The target was a STAS/SEC14 domain-containing protein from a Polyangiaceae bacterium.

Target sequence: MRTDHDTEPLIVGPHEFRFVPPNQVRFYLRDTFDGPEVEAHLQFGYKYAELCGGLVECIVDMSQFKRVTESGRQRLTRVERPYPYHGCALLGGSFPTRTIANMIIAAGRVLTPKSFSFPIKFVDTWEDAEAWFQELQAKRRA

Starting minibinder sequence: DFEDKLKKLVDLFKNFLDQLDLDIEDAEEFVEELFSFLVDLIQNYAKQKNFDPKDKRIVKKIIRRIERIYRRIMRKIRRKKKKKKKKK

Backbone model:
Amino acid sequence: MRTDHDTEPLIVGPHEFRFVPPNQVRFYLRDTFDGPEVEAHLQFGYKYAELCGGLVECIVDMSQFKRVTESGRQRLTRVERPYPYHGCALLGGSFPTRTIANMIIAAGRVLTPKSFSFPIKFVDTWEDAEAWFQELQAKRRA
Amino acid sequence: DFEDKLKKLVDLFKNFLDQLDLDIEDAEEFVEELFSFLVDLIQNYAKQKNFDPKDKRIVKKIIRRIERIYRRIMRKIRRKKKKKKKKK
């Protein structure tokens, strides 16, 4: 177990960011997601990816999430570095929210494929997310 | 490559709207949000590329196509809302 990693939650506006050892970040998004909050989310991911030797597993809990504001959309689409993820599981969220997220991801992959090169999957349960990460981990070892 | 990428975005928008349940309560707000996002994404992408006049014309054409699709779907949503009120 790595004892030097910060495991305490970071509260950013209505959101909660967590690092879960050995190599997972979790973003509990609530209500709206604006530009400064998106920036904080990116820096959190980069911080723990660096501490974990390059990449982390990412889970985004959308169960209480409503939308990305205009400034949030602008920050998400102005990506200067690849996201530091082995993969990103998008958990829950309403059908409209999941559909918008899917369109954002698909559009990003068309326009800036290097920034959106990691696998992404919509899941309904935490168990499905973890099973998927195990599948991805197995592919990396092969 | 550039024009083909933007045409793929138009196709993504069409496919999304074909799958959307237009009878959901907030359909108009949802479609407007997605439309605004796609326009913002295309415009920001265009700014980063320092486009020549040909590329600017392509961007305008693509945005106009997305706008036409948006207007068509919004009219359909509003017409469905009118029918529901008449049945009342």
């Amino acid at each position: 177990m790595r004892t030097d990693h910060d495991t305490e939650p970071l509260i950013v506006g209505p959101h909660e960011f967590r690092f879960v050892p050995p190599n997972q970040v979790r973003f509990y998004l609530r209500d709206t997601f604006d530009g400064p909050e998106v920036e904080a989310h990116l820096q959190f991911g980069y911080k723990y990816a660096e501490l974990c030797g390059g990449l982390v597993e990412c889970i985004v809990d959308m169960s209480q999430f409503k939308r990305v504001t205009e400034s949030g959309r602008q920050r998400l689409t102005r990506v200067e570095r690849p996201y530091p993820y082995h993969g990103c599981a998008l958990l829950g969220g309403s059908f409209p929210t999941r559909t918008i997220a899917n369109m954002i991801i698909a559009a990003g992959r068309v326009l800036t494929p290097k920034s959106f090169s990691f696998p992404i999957k919509f899941v309904d349960t935490w168990e499905d997310a973890e099973a998927w990460f195990q599948e991805l981990q197995a592919k990396r070892r092969a | 490559d550039f024009e083909d990428k933007l045409k793929k975005l138009v196709d993504l928008f069409k496919n999304f709207l074909d799958q959307l349940d237009l009878d959901i309560e907030d359909a108009e707000e949802f479609v407007e949000e997605l439309f605004s996002f796609l326009v913002d994404l295309i415009q920001n992408y265009a700014k980063q590329k320092n486009f020549d006049p040909k590329d600017k014309r392509i961007v305008k054409k693509i945005i106009r196509r997305i706008e036409r699709i948006y207007r068509r779907i919004m009219r359909k949503i509003r017409r469905k809302k009118k029918k529901k009120k008449k049945k009342k």

All structures and binding effects described here were predicted from modelled interfaces, and none was measured.

For the F13H variant, predicted binding to the target deteriorated, and the starting design remained the baseline. In the binder's first helix, Phe13 had only grazed the target's Met103. Histidine lay against that methionine, but the binder's Leu38 lost contact with it. A polar ring may have been a poor exchange beside this hydrophobic side chain.

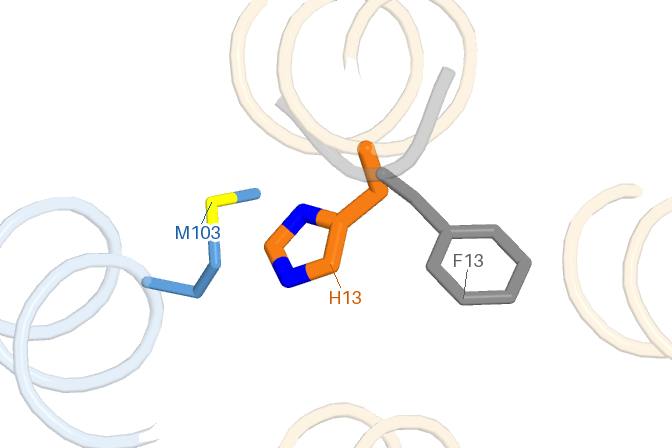
The F13H swap beside target Met103, with the old side chain in gray, the new one in orange and the target residue in blue. Throughout, dashed lines are the polar contacts of just the one model drawn; the text goes by what most predictions agree on, which may be fewer bonds.

With D21P present, the binder's modelled hold on the target tightened, and the swap joined the baseline. Asp21, in the loop after the binder's first helix, had no lasting partner, whereas proline rested against the target's Phe95. Proline offers an aromatic ring a nonpolar surface and also stiffens a loop, and either property could have helped.

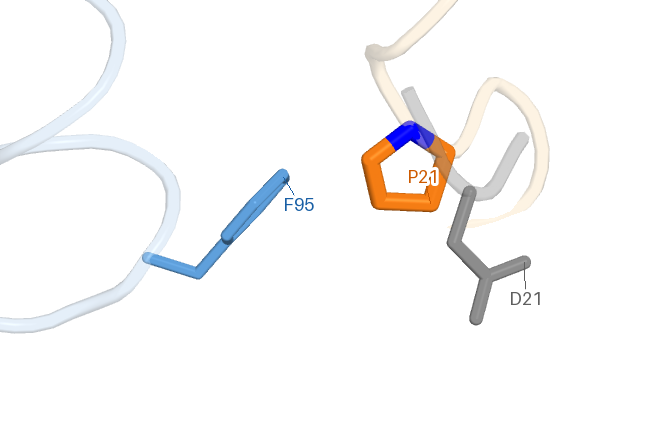
The D21P swap beside target Phe95.

The variant carrying S36E and F37A was predicted to associate more readily than the baseline, and both swaps in the second helix were kept. Glutamate gave up the serine's contact with target Arg73. Phenylalanine had reached target Val68, Arg73, Leu76, Thr77 and Ile104, of which alanine retained only Arg73. The binder's Leu41 now met target Ile104, so removing the ring may have let the helix settle differently, but the contacts, mostly lost, do not readily explain the gain.

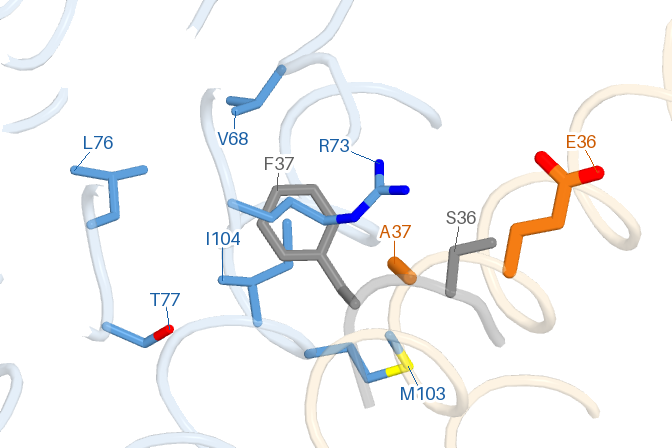
The F37A and S36E swaps with target Val68, Arg73, Leu76, Thr77, Met103 and Ile104.

The next trial combined L12E and L38N. Relative to the baseline, computed affinity was greatly lowered, and neither was kept. The binder's Leu12 had covered target Ala106, and its Leu38 had met target Met103, while both replacements merely brushed Met103. Charged and amide groups are costly to strip of water, which probably made them ill suited to this nonpolar face of the target helix.

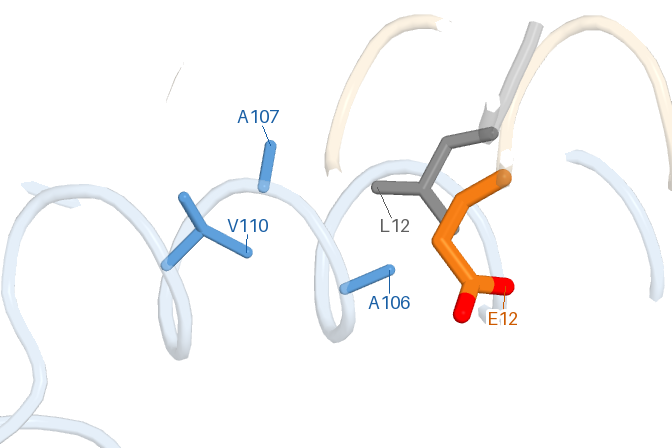
The L12E swap with target Ala106, Ala107 and Val110.

The binding prediction for F16H with L41F was a gain, and the pair entered the baseline. At binder position 16, histidine preserved the contacts with target Thr99, Asn102 and Met103 and added a hydrogen bond to Asn102. At position 41, leucine had touched only target Ile104, whereas phenylalanine also spanned Thr77, Ala107, Gly108, Leu111 and Phe116. One ring apparently found a polar partner and the other filled a largely hydrophobic hollow, though their contributions were not separated.

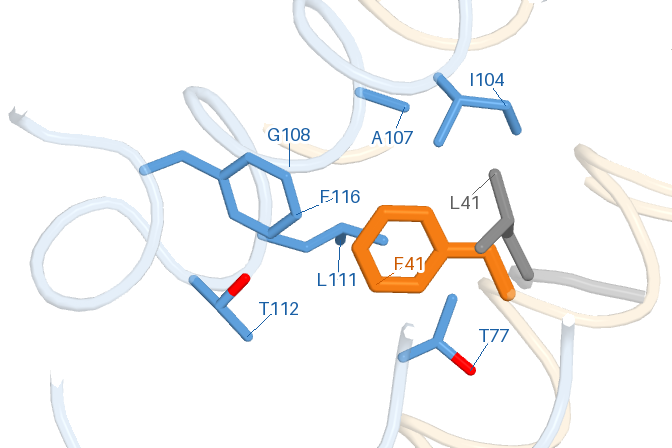
The L41F swap among target Thr77, Ile104, Ala107, Gly108, Leu111, Thr112 and Phe116.

The outcome of K5R, L38Y, F41V and Q48N for modelled engagement was a large loss, and the baseline stood. Valine at binder position 41 abandoned the hollow and touched only target Met103, which tyrosine at 38 also met, as leucine had. The shorter Asn48 stayed against target Arg78 but lost glutamine's hydrogen bond to the Val79 backbone, while the binder's Arg5 gained one to the backbone of target Leu111. The emptied hollow was a plausible cause, though not an isolated one.

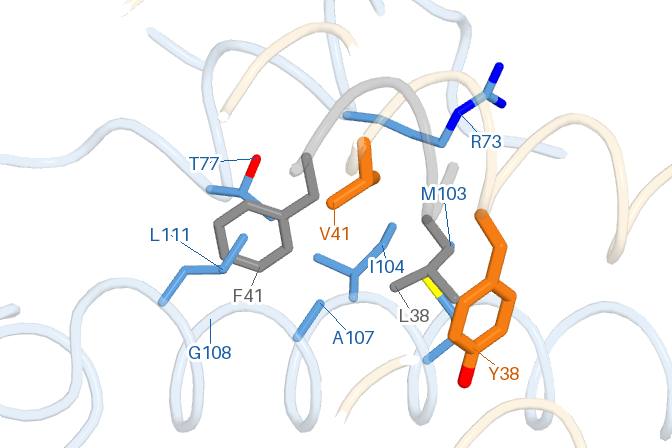
The F41V and L38Y swaps with target Arg73, Thr77, Met103, Ile104, Ala107, Gly108 and Leu111.

For the variant with K5R and D40G, predicted binding deteriorated sharply, and both were set aside. Arginine lay against target Val110 just as lysine had. Glycine removed the salt bridge from binder Asp40 to target Arg73, but also relieved a close approach to the like-charged target Glu70. These mixed changes did not establish which swap was responsible.

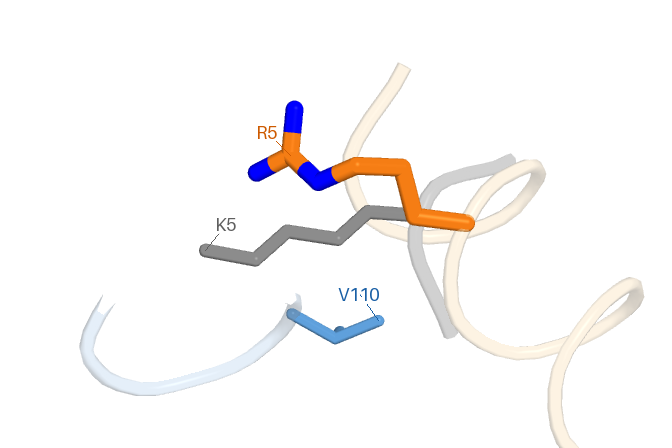
The K5R swap beside target Val110, with the old binder laid onto the new pose.

With L12P, E36F, L38V and F41M present, the binder's computed hold loosened greatly, and none was retained. Proline exchanged leucine's contacts with target Ala106 and Ala107 for Met103 and, lacking a backbone amide hydrogen, may have distorted the first helix. Methionine at 41 reached target Thr77, Ile104 and Ala107 but no longer Gly108, Leu111 or Phe116. Binder position 36 still only skimmed target Arg73, and position 38 still met Met103.

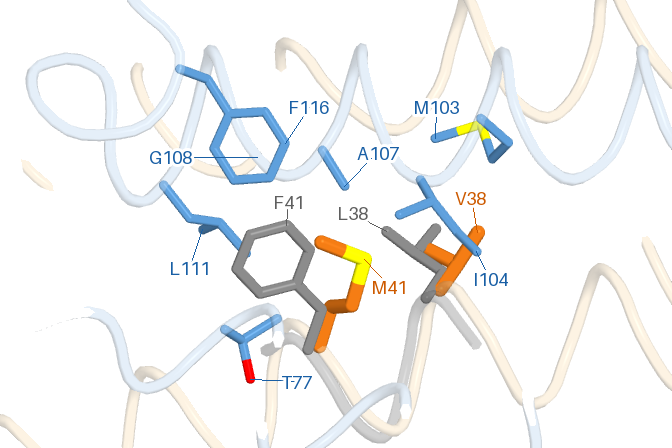
The F41M and L38V swaps with target Thr77, Met103, Ile104, Ala107, Gly108, Leu111 and Phe116.

The variant carrying K8Q and F30L was expected to associate about as readily as the baseline, which stayed in place. Glutamine sat against target Val110, which lysine had scarcely reached. Leucine at binder position 30 extended the phenylalanine's contact with target Pro96 to Thr99 and Ile100. An aromatic ring thus seemed dispensable there, although the wider contact brought no evident advantage.

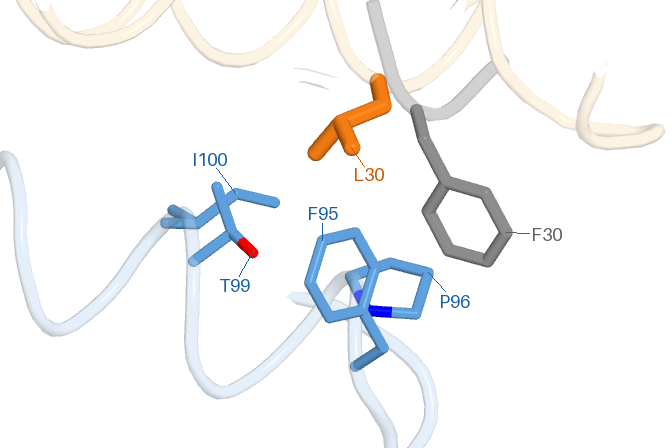
The F30L swap with target Phe95, Pro96, Thr99 and Ile100.

Another trial paired K81N and K84E in the binder's third helix. Predicted affinity fell far below that of the baseline, and the pair was dropped. Neither position had a persistent target contact before or after. The swaps made the binder's net charge more negative, and contacts shifted elsewhere, but no direct interaction accounted for the loss.

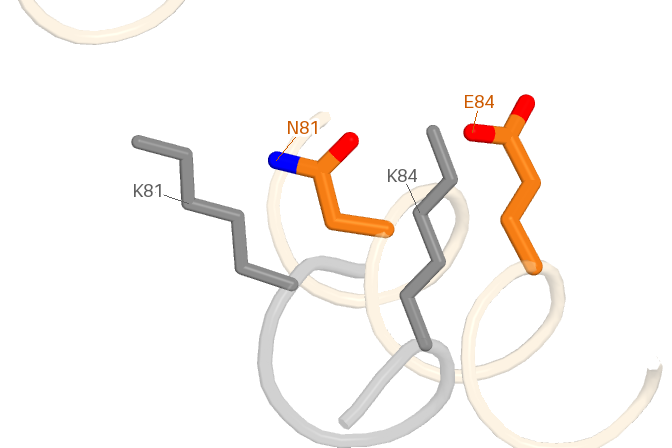
The K81N and K84E swaps, with no target residue near enough to be drawn.

The binding prediction for Q19G with K88Q was a loss, leaving the baseline unchanged. The binder's Gln19 had lightly touched target Phe95 and Thr99, which glycine did not, and position 88 engaged the target in neither form. Glycine may have loosened the end of the first helix, since the binder's nearby His16 also slipped from target Thr99 and Asn102.

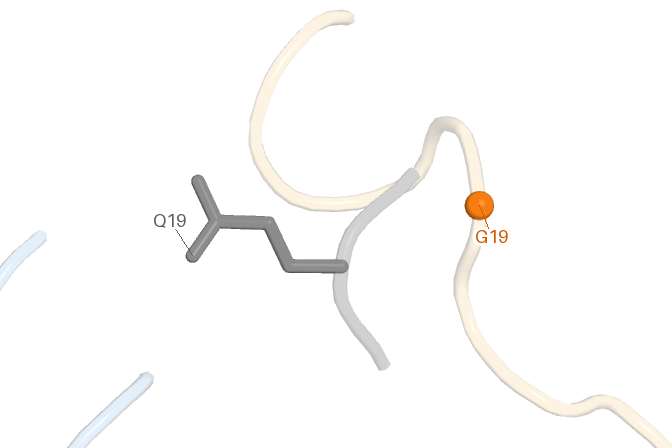
The Q19G swap, with the old binder laid onto the new pose and no target residue near enough to be drawn.

The outcome of L12W and H16W for computed engagement was a large loss, and neither was carried forward. Tryptophan at 12 kept target Ala106 but traded Ala107 for Asn102 and Met103. Tryptophan at 16 retained only target Thr99, forfeiting histidine's hydrogen bond to Asn102. Two such bulky rings, a helical turn apart, probably crowded the facing helices.

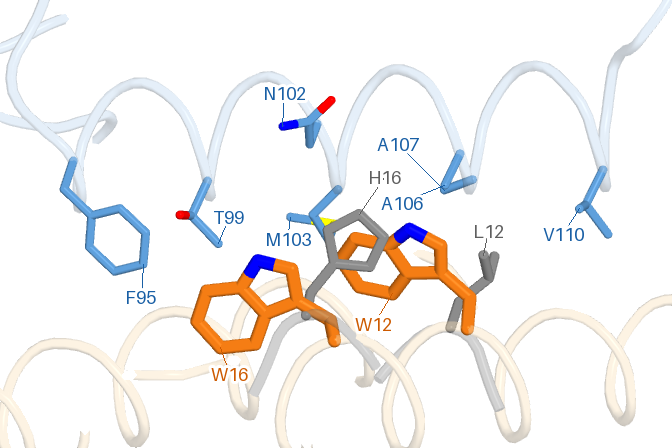
The L12W and H16W swaps with target Phe95, Thr99, Asn102, Met103, Ala106, Ala107 and Val110.

For the variant with Q19M and L38F, modelled binding deteriorated severely, so the baseline held. Methionine lost glutamine's faint contacts with target Phe95 and Thr99, and phenylalanine met target Met103 as leucine had. These contacts explained little, although a rigid ring at binder position 38 may have fitted less easily than an aliphatic chain.

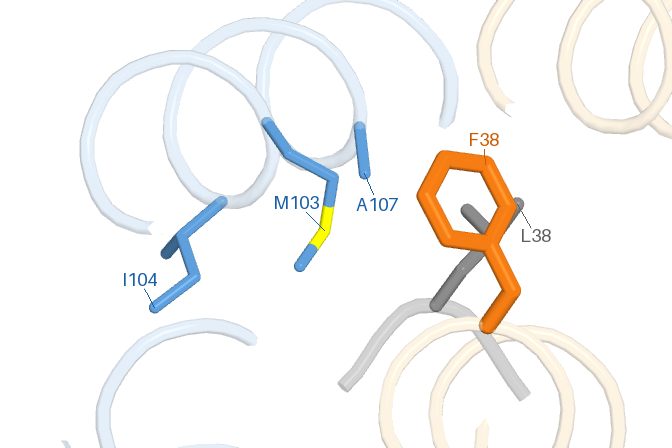
The L38F swap with target Met103, Ile104 and Ala107.

With F30Y and F41Y present, the binder's predicted hold loosened, and both phenylalanines stayed. The binder's Tyr30 kept the contact with target Pro96. Its Tyr41 occupied most of the hollow and formed a hydrogen bond to target Thr112 but lost Phe116, and the bond from binder His16 to target Asn102 disappeared. The new hydrogen bond may not have repaid the cost of burying a hydroxyl.

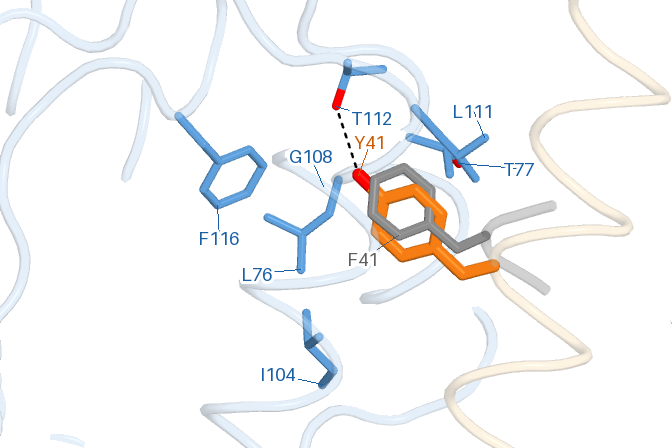
The F41Y swap among target Leu76, Thr77, Ile104, Gly108, Leu111, Thr112 and Phe116.

The variant carrying L20I and L34M was predicted to associate about as readily as the baseline and was not adopted. In the binder's loop, isoleucine let go of target Pro96 and Thr99. In its second helix, methionine added target Thr99 to leucine's contacts with Ile100 and Met103. The two changes may have offset each other.

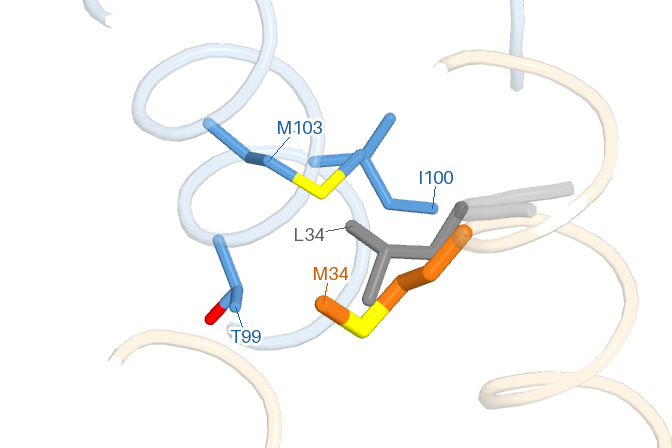
The L34M swap with target Thr99, Ile100 and Met103.

A further trial brought together L12I, F30L, L38M and D40G. Computed affinity was raised, and this variant became the baseline. Isoleucine kept target Ala106 but not Ala107, leucine at 30 spread from target Pro96 to Phe95, Thr99 and Ile100, and methionine remained against target Met103. Glycine again removed both the salt bridge to target Arg73 and the repulsion from Glu70, while the binder's Leu20 and Ile24 gained contact with target Phe95. Fuller packing around that ring may have helped, but no single swap could be credited. F30L had earlier accompanied no change and D40G a large loss, so the surrounding swaps evidently mattered.

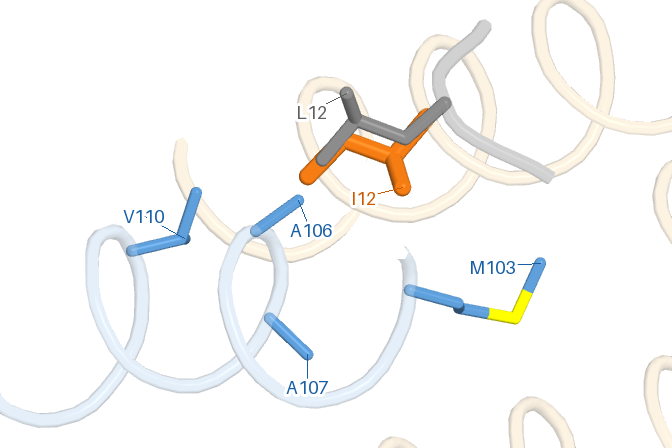
The L12I swap with target Met103, Ala106, Ala107 and Val110.

This design was the best overall and was predicted to bind far better than the start. It carried L12I, H16 from the F16H swap, D21P, F30L, S36E, F37A, L38M, D40G and L41F.

Final sequence: DFEDKLKKLVDIFKNHLDQLPLDIEDAEELVEELFEAMVGFIQNYAKQKNFDPKDKRIVKKIIRRIERIYRRIMRKIRRKKKKKKKKK

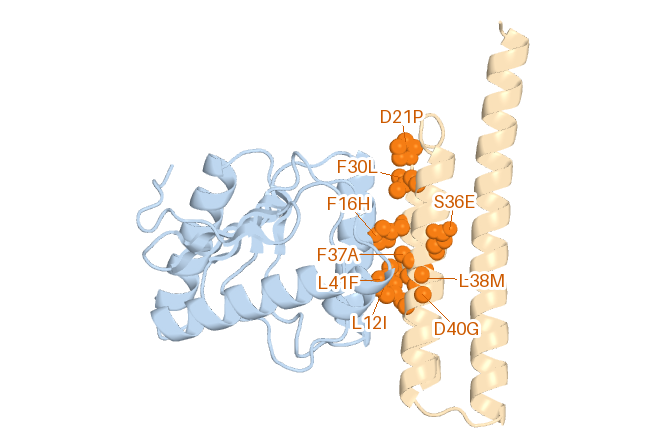
The whole final complex, with the target in pale blue, the binder in pale orange and side chains that differ from the start as orange spheres.

The predictions favored a mostly hydrophobic binder face laid along the target from Phe95 to Leu111. At binder position 41 they favored phenylalanine, reaching target Thr77, Ile104, Ala107 and Leu111, over the aliphatic chains tried or tyrosine. Medium aliphatic side chains suited binder positions 12, opposite target Ala106, and 34 and 38, against target Met103. Proline at binder position 21, the only gain traced to a single swap, met target Phe95 alongside the binder's Leu20, Ile24 and Leu30. Alanine sufficed at 37, and polar groups fitted where they found partners, as binder His16 did with target Asn102 or the Met103 backbone, and binder Asn44 with target Glu70 and Gln74.

The predictions disfavored histidine at binder position 13. On the weaker evidence of combined swaps, they also disfavored glutamate, proline or tryptophan at 12, tryptophan at 16, polar, aromatic or small branched residues at 38, arginine at 5, and replacement of the binder's Gln19 or of its Lys81 and Lys84.